Biochemist: The target is the endoribonuclease YbeY from Cyanophyceae: MALLDLTVQMACSDRLPDLPWQDWLDRWLTDIQPQLPEDWQAPTYEACLRFVDDAEIQQLNRDYRQLDKPTDVLAFAALEDELALGFDPEEPLYLGDVIISVPTAQRQAQGHALETELVWLSAHGLLHLLGWDHPNEEQLAAMLTQQERWLQLVAVPVPPRWLDEVSQPPSSEP

The starting design is a nanobody: QVQLVESGGGLVQAGGSLRLSCAASGSVSNIFSMGWYRQAPGKQRELVAAIYNKGPIIYADSVKGRFTLSRDNAKNTVYLQMNSLKPEDTAVYYCNVKLRRQYWGQGTQVTVSS

The predicted pose of the binder on its target:
Amino acid sequence: MALLDLTVQMACSDRLPDLPWQDWLDRWLTDIQPQLPEDWQAPTYEACLRFVDDAEIQQLNRDYRQLDKPTDVLAFAALEDELALGFDPEEPLYLGDVIISVPTAQRQAQGHALETELVWLSAHGLLHLLGWDHPNEEQLAAMLTQQERWLQLVAVPVPPRWLDEVSQPPSSEP
Amino acid sequence: QVQLVESGGGLVQAGGSLRLSCAASGSVSNIFSMGWYRQAPGKQRELVAAIYNKGPIIYADSVKGRFTLSRDNAKNTVYLQMNSLKPEDTAVYYCNVKLRRQYWGQGTQVTVSS
Repeated sequence: MALLDLTVQMACSDRLPDLPWQDWLDRWLTDIQPQLPEDWQAPTYEACLRFVDDAEIQQLNRDYRQLDKPTDVLAFAALEDELALGFDPEEPLYLGDVIISVPTAQRQAQGHALETELVWLSAHGLLHLLGWDHPNEEQLAAMLTQQERWLQLVAVPVPPRWLDEVSQPPSSEP
Repeated sequence: QVQLVESGGGLVQAGGSLRLSCAASGSVSNIFSMGWYRQAPGKQRELVAAIYNKGPIIYADSVKGRFTLSRDNAKNTVYLQMNSLKPEDTAVYYCNVKLRRQYWGQGTQVTVSS
């Protein structure tokens, strides 16, 4: 029985390989669930992973972060907006949406496969849905270390740490 | 508990228009997103349009420029204006509302005849 029910949306021009995103993100969530706050414990979770072209993510980045440029990944975290709400412990918990630009990932995938870059960005996005952030070097290092561990769990090669130099992940904080 | 009431589906000729509505009621504070998905026979359910509470709107490429999503925050209602309808838009359209969990409407049939 899967802990995470993942919706995968392919909204990019390029055809992507049929990778086991549901299995991979489910295994990552299962790995980290014991560390989540008590208020975020649920019998199941839901999330969306959406692959897009630069135009869509640029529009989202402009509207959400006021940065009118493409980015590699945006995360819209649902839990951060509802921390004060009571919850029914029997209901699934919606984590939010991870949006990834395939063209930007392609440009960043220097020396490794596009697929590896997309897995790296998906792990990064999922951590953001779970409340991780990297405002300083210590938190960035912790986040990148967790991403490396998650890629190893699913036997995907770990790319160089390109994200620490290129982009800040989006925040859903008001 | 959240209740979703969908309306506006039906039969229309190609080139015509329909307007779908979905009203959310009950425990509807702090909505994360509202939108529409559709499912044609033998196909997987696909996103049509969604609006985040923070403002951004997403459309499927196949409907951009023809469909417009709008929201009435006071009524917790989302509308999908569907113009220039094509036979390939024929599907059951489902309202989707996400809070701490997601909710689905019962679905409304849209049939576009050629």

How does it sit?

Structural biologist: Every structure and outcome here reflects a prediction model's reading of the interface, with nothing measured at the bench. Numbering runs sequentially along each chain, without an antibody scheme.

The nanobody's F32, in CDR1, lies against target F76, A78, Y94, G96 and D97. In CDR2, Y52 meets target F76 and hydrogen-bonds to D97, while P56 and I58 reach a helix carrying target L60 and D63. CDR3 runs along the target loop from F87 to Y94, and framework Y37 hydrogen-bonds to target Q9.

Biochemist: The first round is R100H, in CDR3. What does the arginine touch?

Structural biologist: It rests on target F87 and L93, hydrogen-bonds to the D39 backbone, and pairs backbone to backbone with Y94. The mutation is disfavored by the calculation. Histidine keeps F87 and Y94 and bonds to target E91, but loses L93 and D39, probably for lack of reach. The start remains the working design.

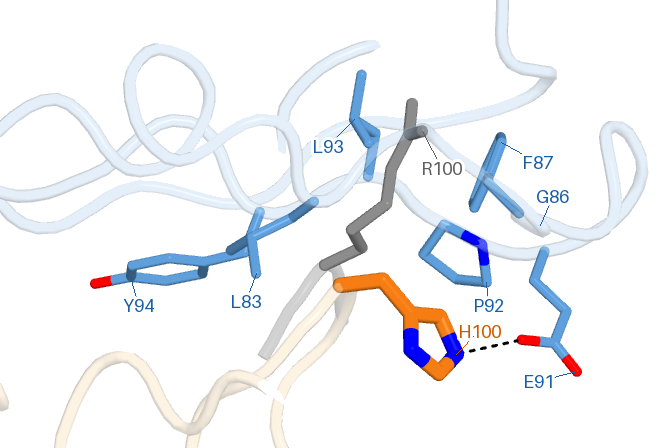
R100H near target F87, E91, L93 and Y94, with the old side chain gray, the new one orange and target residues blue. Dashes in these pictures mark polar contacts in a single prediction; some don't hold up in repeat predictions, and the text doesn't count them.

Biochemist: What about L99D/R100N?

Structural biologist: This changes the same arginine and its neighbor L99, which only grazes target Y94. Predicted binding is greatly reduced. N100 keeps the backbone bond and meets target L83, but leaves F87, L93 and D39. Lost packing may be responsible, as may adding aspartate beside an acidic target.

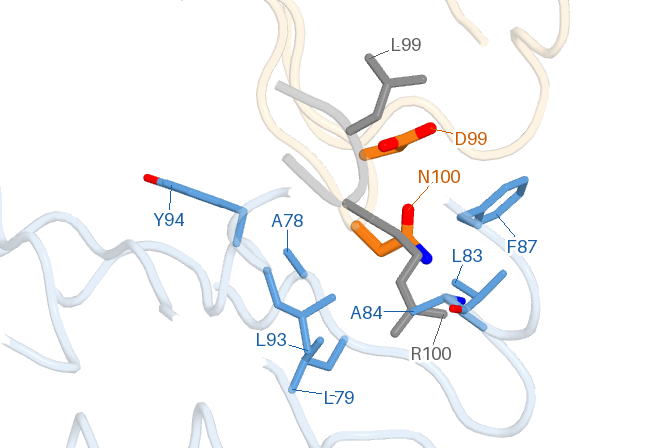
L99D/R100N with target A78, L83, F87, L93 and Y94.

Biochemist: And I58F/L99G?

Structural biologist: Besides L99, this replaces CDR2's I58, which sits against target R50 and L60. The pair is predicted to be severely damaging, and the model finds no reliable placement for the nanobody. The ring may crowd that site, or glycine may loosen CDR3.

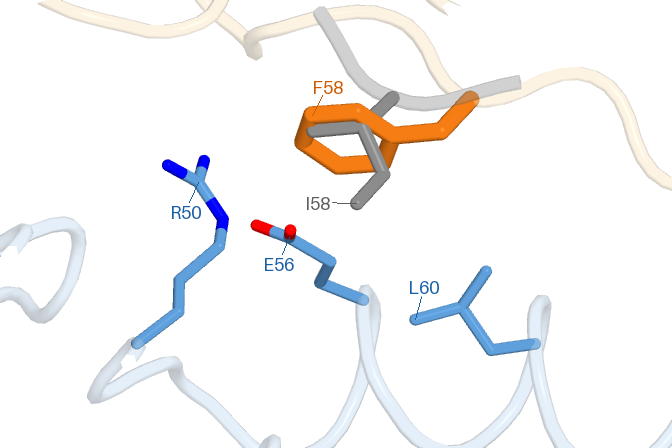
I58F beside target R50, E56 and L60.

Biochemist: What happens with N30R/N53S?

Structural biologist: N30, in CDR1, brushes target E82 and L85, while N53, in CDR2, has no lasting contact. The pair is expected to enhance affinity and becomes the working design. R30 leans on target L83, S53 stays free of the target, and the nanobody's I57 gains a backbone bond to target Q59. Those additions might help, but neither mutation can be credited alone.

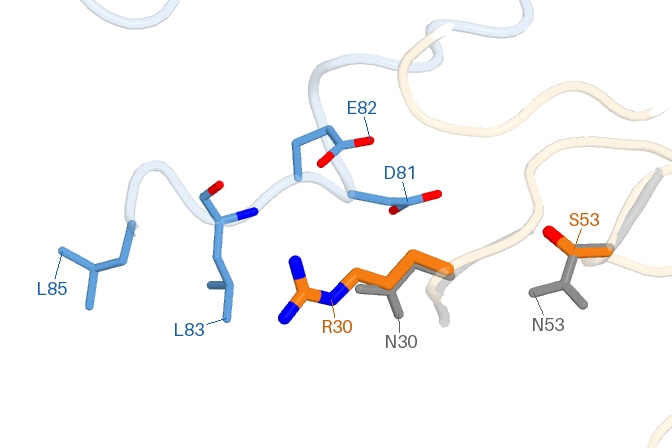
N30R/N53S near target D81, E82, L83 and L85.

Biochemist: Next is I58F/Y103K.

Structural biologist: I58 lies on target R50 and L60, and CDR3's Y103 just skims target E91. The calculation strongly disfavors this, giving no dependable binding mode. Both I58F variants behave this way, which casts suspicion on the ring, though each carries another mutation.

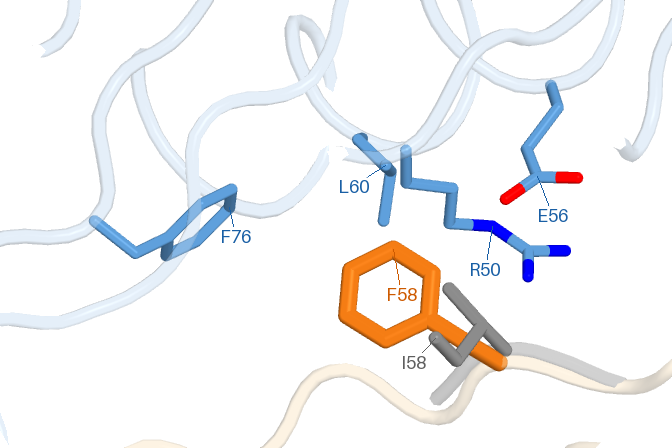
I58F, overlaid on the earlier design's pose, with target R50, E56, L60 and F76.

Biochemist: How does I57K/Y59I fare?

Structural biologist: Both are in CDR2. I57 bonds through its backbone to target Q59, and Y59 lightly touches target R50 and E56. Predicted binding is improved, so both are carried forward. K57 keeps the backbone bond, while I59 makes no persistent contact. The nanobody's F32 loses target D97 and its K54 loses target Y64, but its D61 also moves away from target E56. Easing that repulsion between acids may contribute.

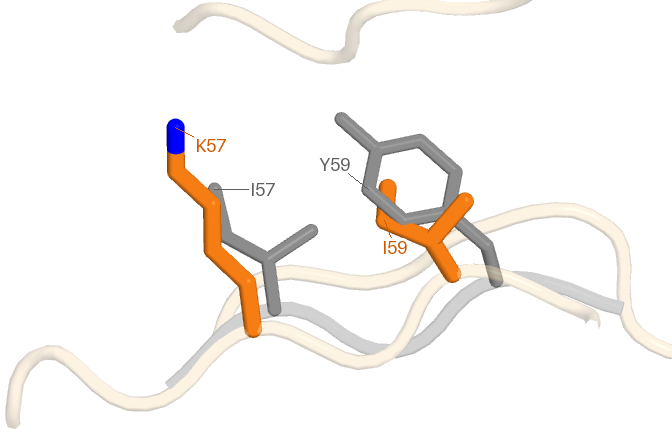
I57K/Y59I, with no target residue near enough to be drawn.

Biochemist: Then I58G/R101K?

Structural biologist: I58 covers target R50 and L60, and CDR3's R101 lies along target E91 and P92. The pair is expected to reduce affinity sharply. Lysine preserves the arginine's contacts, but glycine hardly reaches L60. The nanobody's Y37 loses target Q9, and its K57 switches from target Q59 to D63. Removing the isoleucine probably leaves a gap and lets the interface shift.

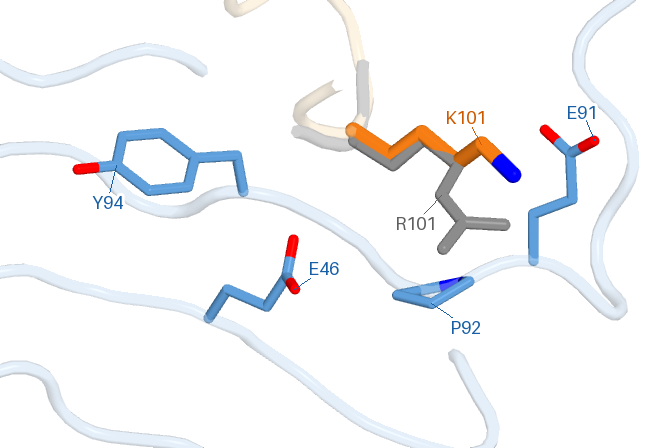
R101K with target E46, E91, P92 and Y94.

Biochemist: What if two positions revert, with R30N/I59Y?

Structural biologist: R30 now only brushes target E82 and L83, and I59 has no regular partner. The reversion is disfavored, so the working design stands. N30 grazes target E82, and Y59 grazes R50 and E56. The nanobody's Q102 loses a backbone bond to target E46, and its D61 again approaches target E56. That returning repulsion is a plausible cause.

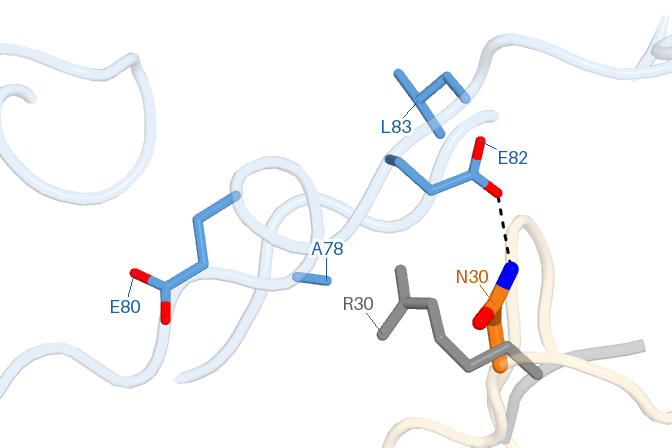
R30N near target A78, E80, E82 and L83.

Biochemist: What does R30G/Y52R do?

Structural biologist: R30 is at the fringe, whereas Y52 rests on target F76 and D97 and hydrogen-bonds to the latter. The pair is predicted to be highly damaging, with no credible complex. Arginine might seem a good partner for aspartate, but it probably cannot replace a ring that both packs and bonds. The glycine's share is unresolved in this round.

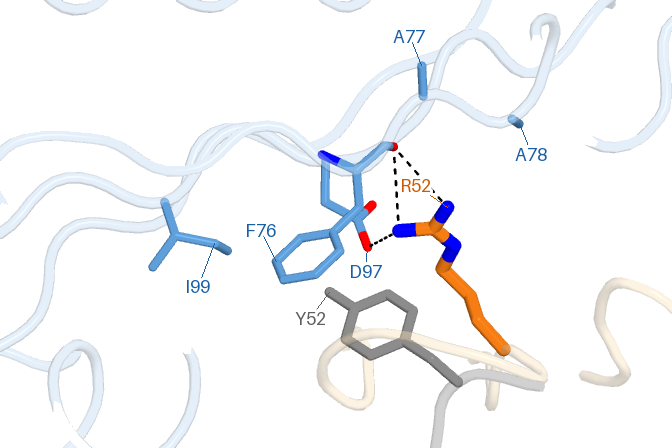
Y52R among target F76, A77, A78, D97 and I99.

Biochemist: And S33Q, in CDR1?

Structural biologist: The serine makes no consistent target contact. This mutation is predicted to be advantageous and joins the working design. Glutamine hydrogen-bonds to target D97, which the nanobody's Y52 also engages. Its longer side chain probably carries a donor to a carboxylate that serine cannot reach.

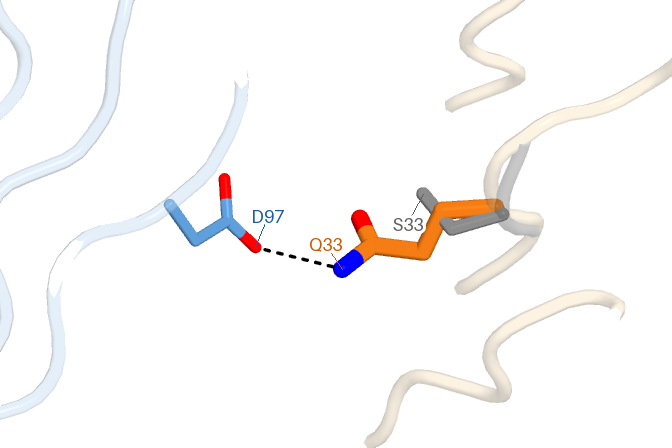
S33Q beside target D97.

Biochemist: What about Y103P?

Structural biologist: The tyrosine makes only glancing contact with target E91. Predicted binding is drastically reduced, and the nanobody's position becomes uncertain. So small a contact doesn't explain that. Proline restricts the backbone and lacks an amide hydrogen, so it may distort the base of CDR3.

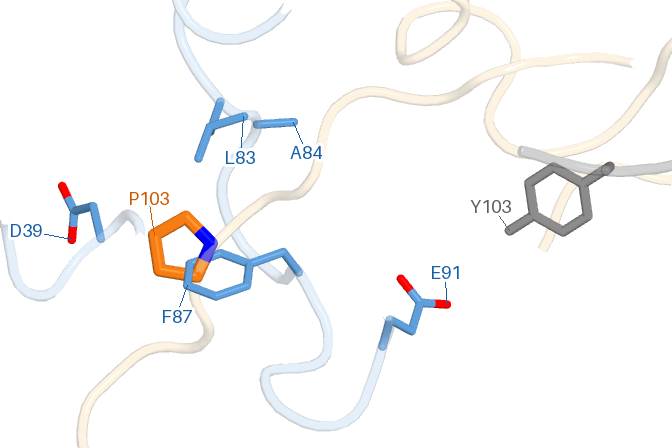
Y103P, superposed on the earlier design's pose, with target D39, F87 and E91.

Biochemist: How about R30V?

Structural biologist: In the current model, R30 skims target D81 and E82. Valine is predicted to be tolerated, with no real gain, so arginine stays. V30 sits against target D81. A positive charge here appears dispensable despite the nearby acids, perhaps because they are exposed to water.

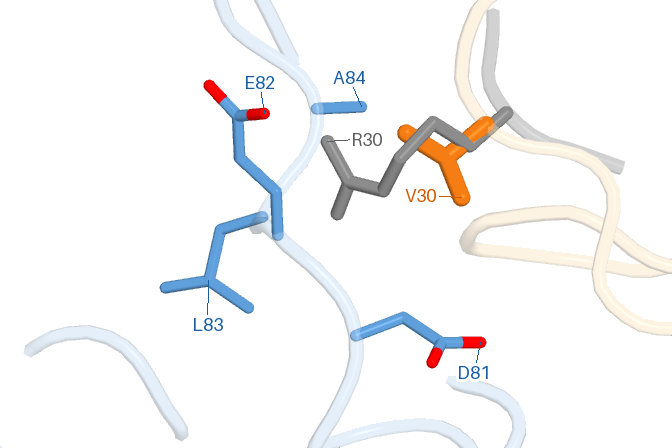
R30V near target D81, E82, L83 and A84.

Biochemist: And the same substitution in CDR3, R100V?

Structural biologist: R100 lies across target F87 and L93 and shares a backbone bond with Y94. This is expected to reduce affinity greatly. Valine retains only the backbone bond. As with histidine and asparagine, a shorter residue seems unable to span both hydrophobic partners, which arginine's long aliphatic stem can do.

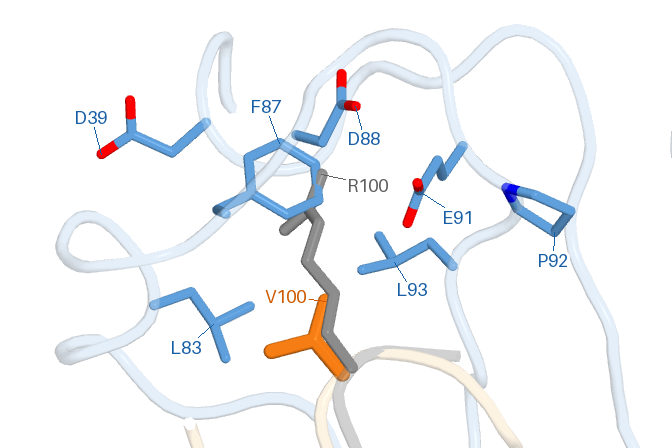
R100V with target D39, F87, E91 and L93.

Biochemist: What comes of F32G/Y52N?

Structural biologist: F32 covers target F76, A78, Y94 and G96, while Y52 engages F76 and D97. The pair is heavily disfavored by the calculation, and no convincing arrangement emerges. Removing both rings probably strips away the central packing, though their separate contributions are unknown.

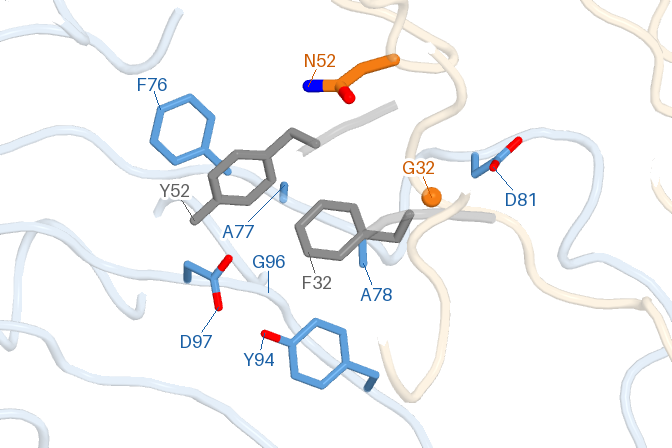
F32G/Y52N facing target F76, A78, Y94, G96 and D97.

Biochemist: And Y52Q/K54W?

Structural biologist: Y52 has those same partners, and nearby K54 now makes only faint contact with target Y64 and D81. Predicted binding is much reduced, again without a trustworthy placement. Glutamine can donate a hydrogen bond but offers no ring to target F76. That fits the other Y52 variants, although the bulky tryptophan could also interfere.

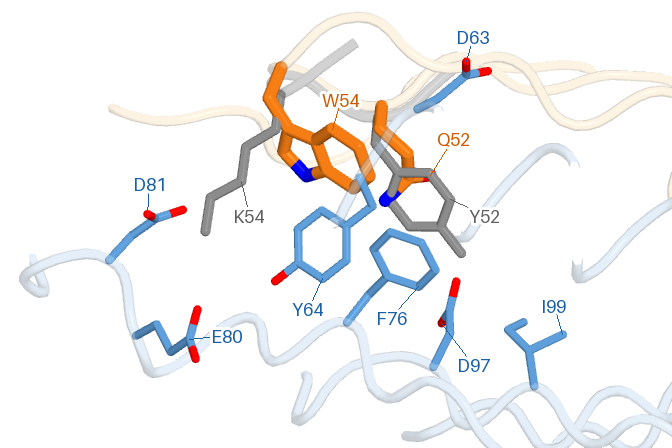
Y52Q/K54W, laid onto the earlier design's pose, with target Y64, F76, D81 and D97.

Biochemist: What about Q33S/S53G?

Structural biologist: Q33 hydrogen-bonds to target D97, and S53 has no stable contact. The combination is predicted to be very damaging. Neither new residue holds the target, though the nanobody's F32 regains contact with D97. Losing the glutamine's bond probably matters, and glycine may add to the cost by making CDR2 more flexible.

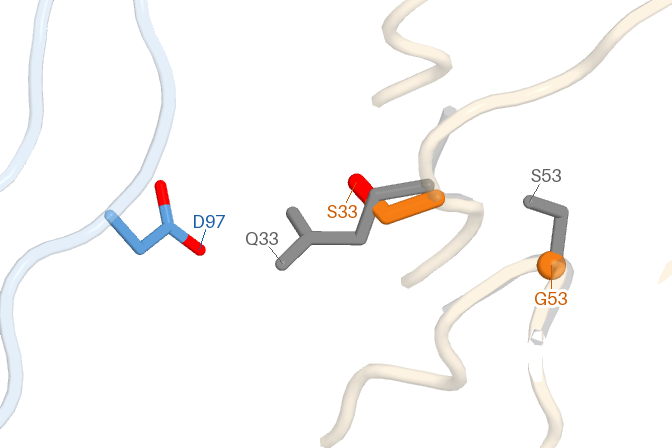
Q33S/S53G beside target D97.

Biochemist: What does R30G do alone?

Structural biologist: It removes the light contact with target D81 and E82. Predicted binding is essentially unchanged, and the working design keeps R30. Glycine has no lasting partner, so this side chain seems to contribute little. That also points to Y52R as the likelier problem in R30G/Y52R.

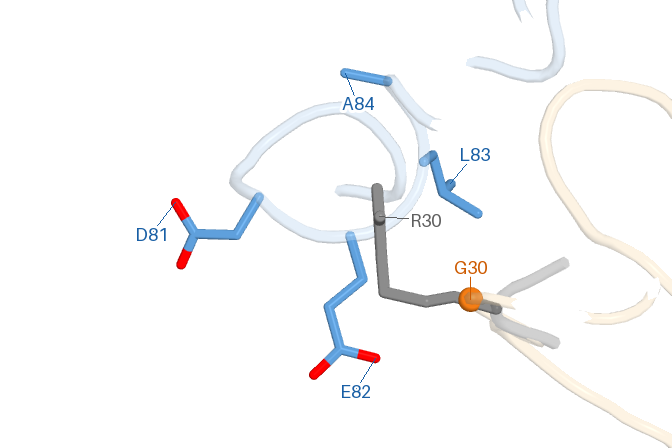
R30G near target D81, E82, L83 and A84.

Biochemist: And R30K/I58P?

Structural biologist: R30 brushes those acids, and I58 sits on target R50 and L60. The calculation disfavors the pair by a wide margin. Lysine behaves like the arginine, but proline keeps only L60, and the nanobody's L47 loses target Q9. Since position 30 accepts quite different residues, proline is the likelier cause, through lost packing or a strained backbone.

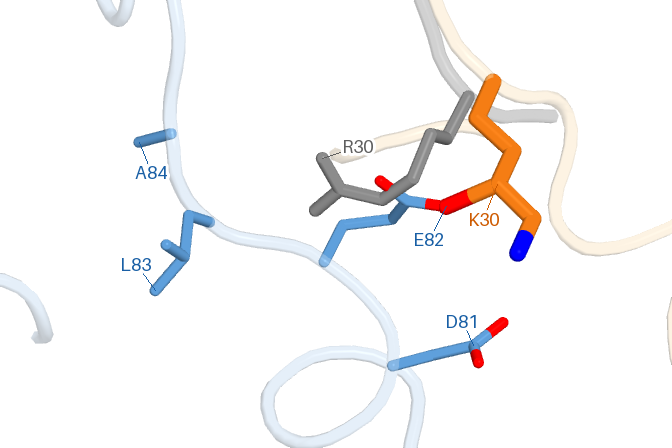
R30K with target D81, E82, L83 and A84.

Biochemist: Which design comes out best overall?

Structural biologist: The one carrying N30R/S33Q/N53S/I57K/Y59I. Its predicted binding is greatly improved over the start, and its interface is modelled with confidence: QVQLVESGGGLVQAGGSLRLSCAASGSVSRIFQMGWYRQAPGKQRELVAAIYSKGPKIIADSVKGRFTLSRDNAKNTVYLQMNSLKPEDTAVYYCNVKLRRQYWGQGTQVTVSS

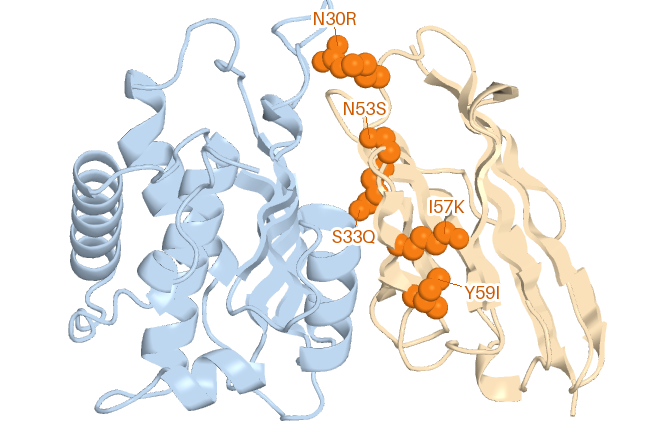
The final complex, with the target pale blue, the nanobody pale orange and side chains that differ from the start as orange spheres.

Biochemist: So what does this target want from a binder?

Structural biologist: The predictions favor aromatic rings at binder positions 32 and 52, around target F76, with tyrosine and the glutamine at 33 both hydrogen-bonding to target D97. They favor isoleucine at 58 against target R50 and L60, and a long arginine at 100 across target F87 and L93, its backbone paired with Y94. Support for 32, 52 and 58 comes only from paired mutations.

K57 and I59 are favored together, possibly because the binder's D61 stays clear of target E56. Position 30 has room to vary, accepting valine or glycine. The predictions argue against shortening residue 100, putting proline at 103, giving up the central rings, or replacing I58 with phenylalanine, glycine or proline.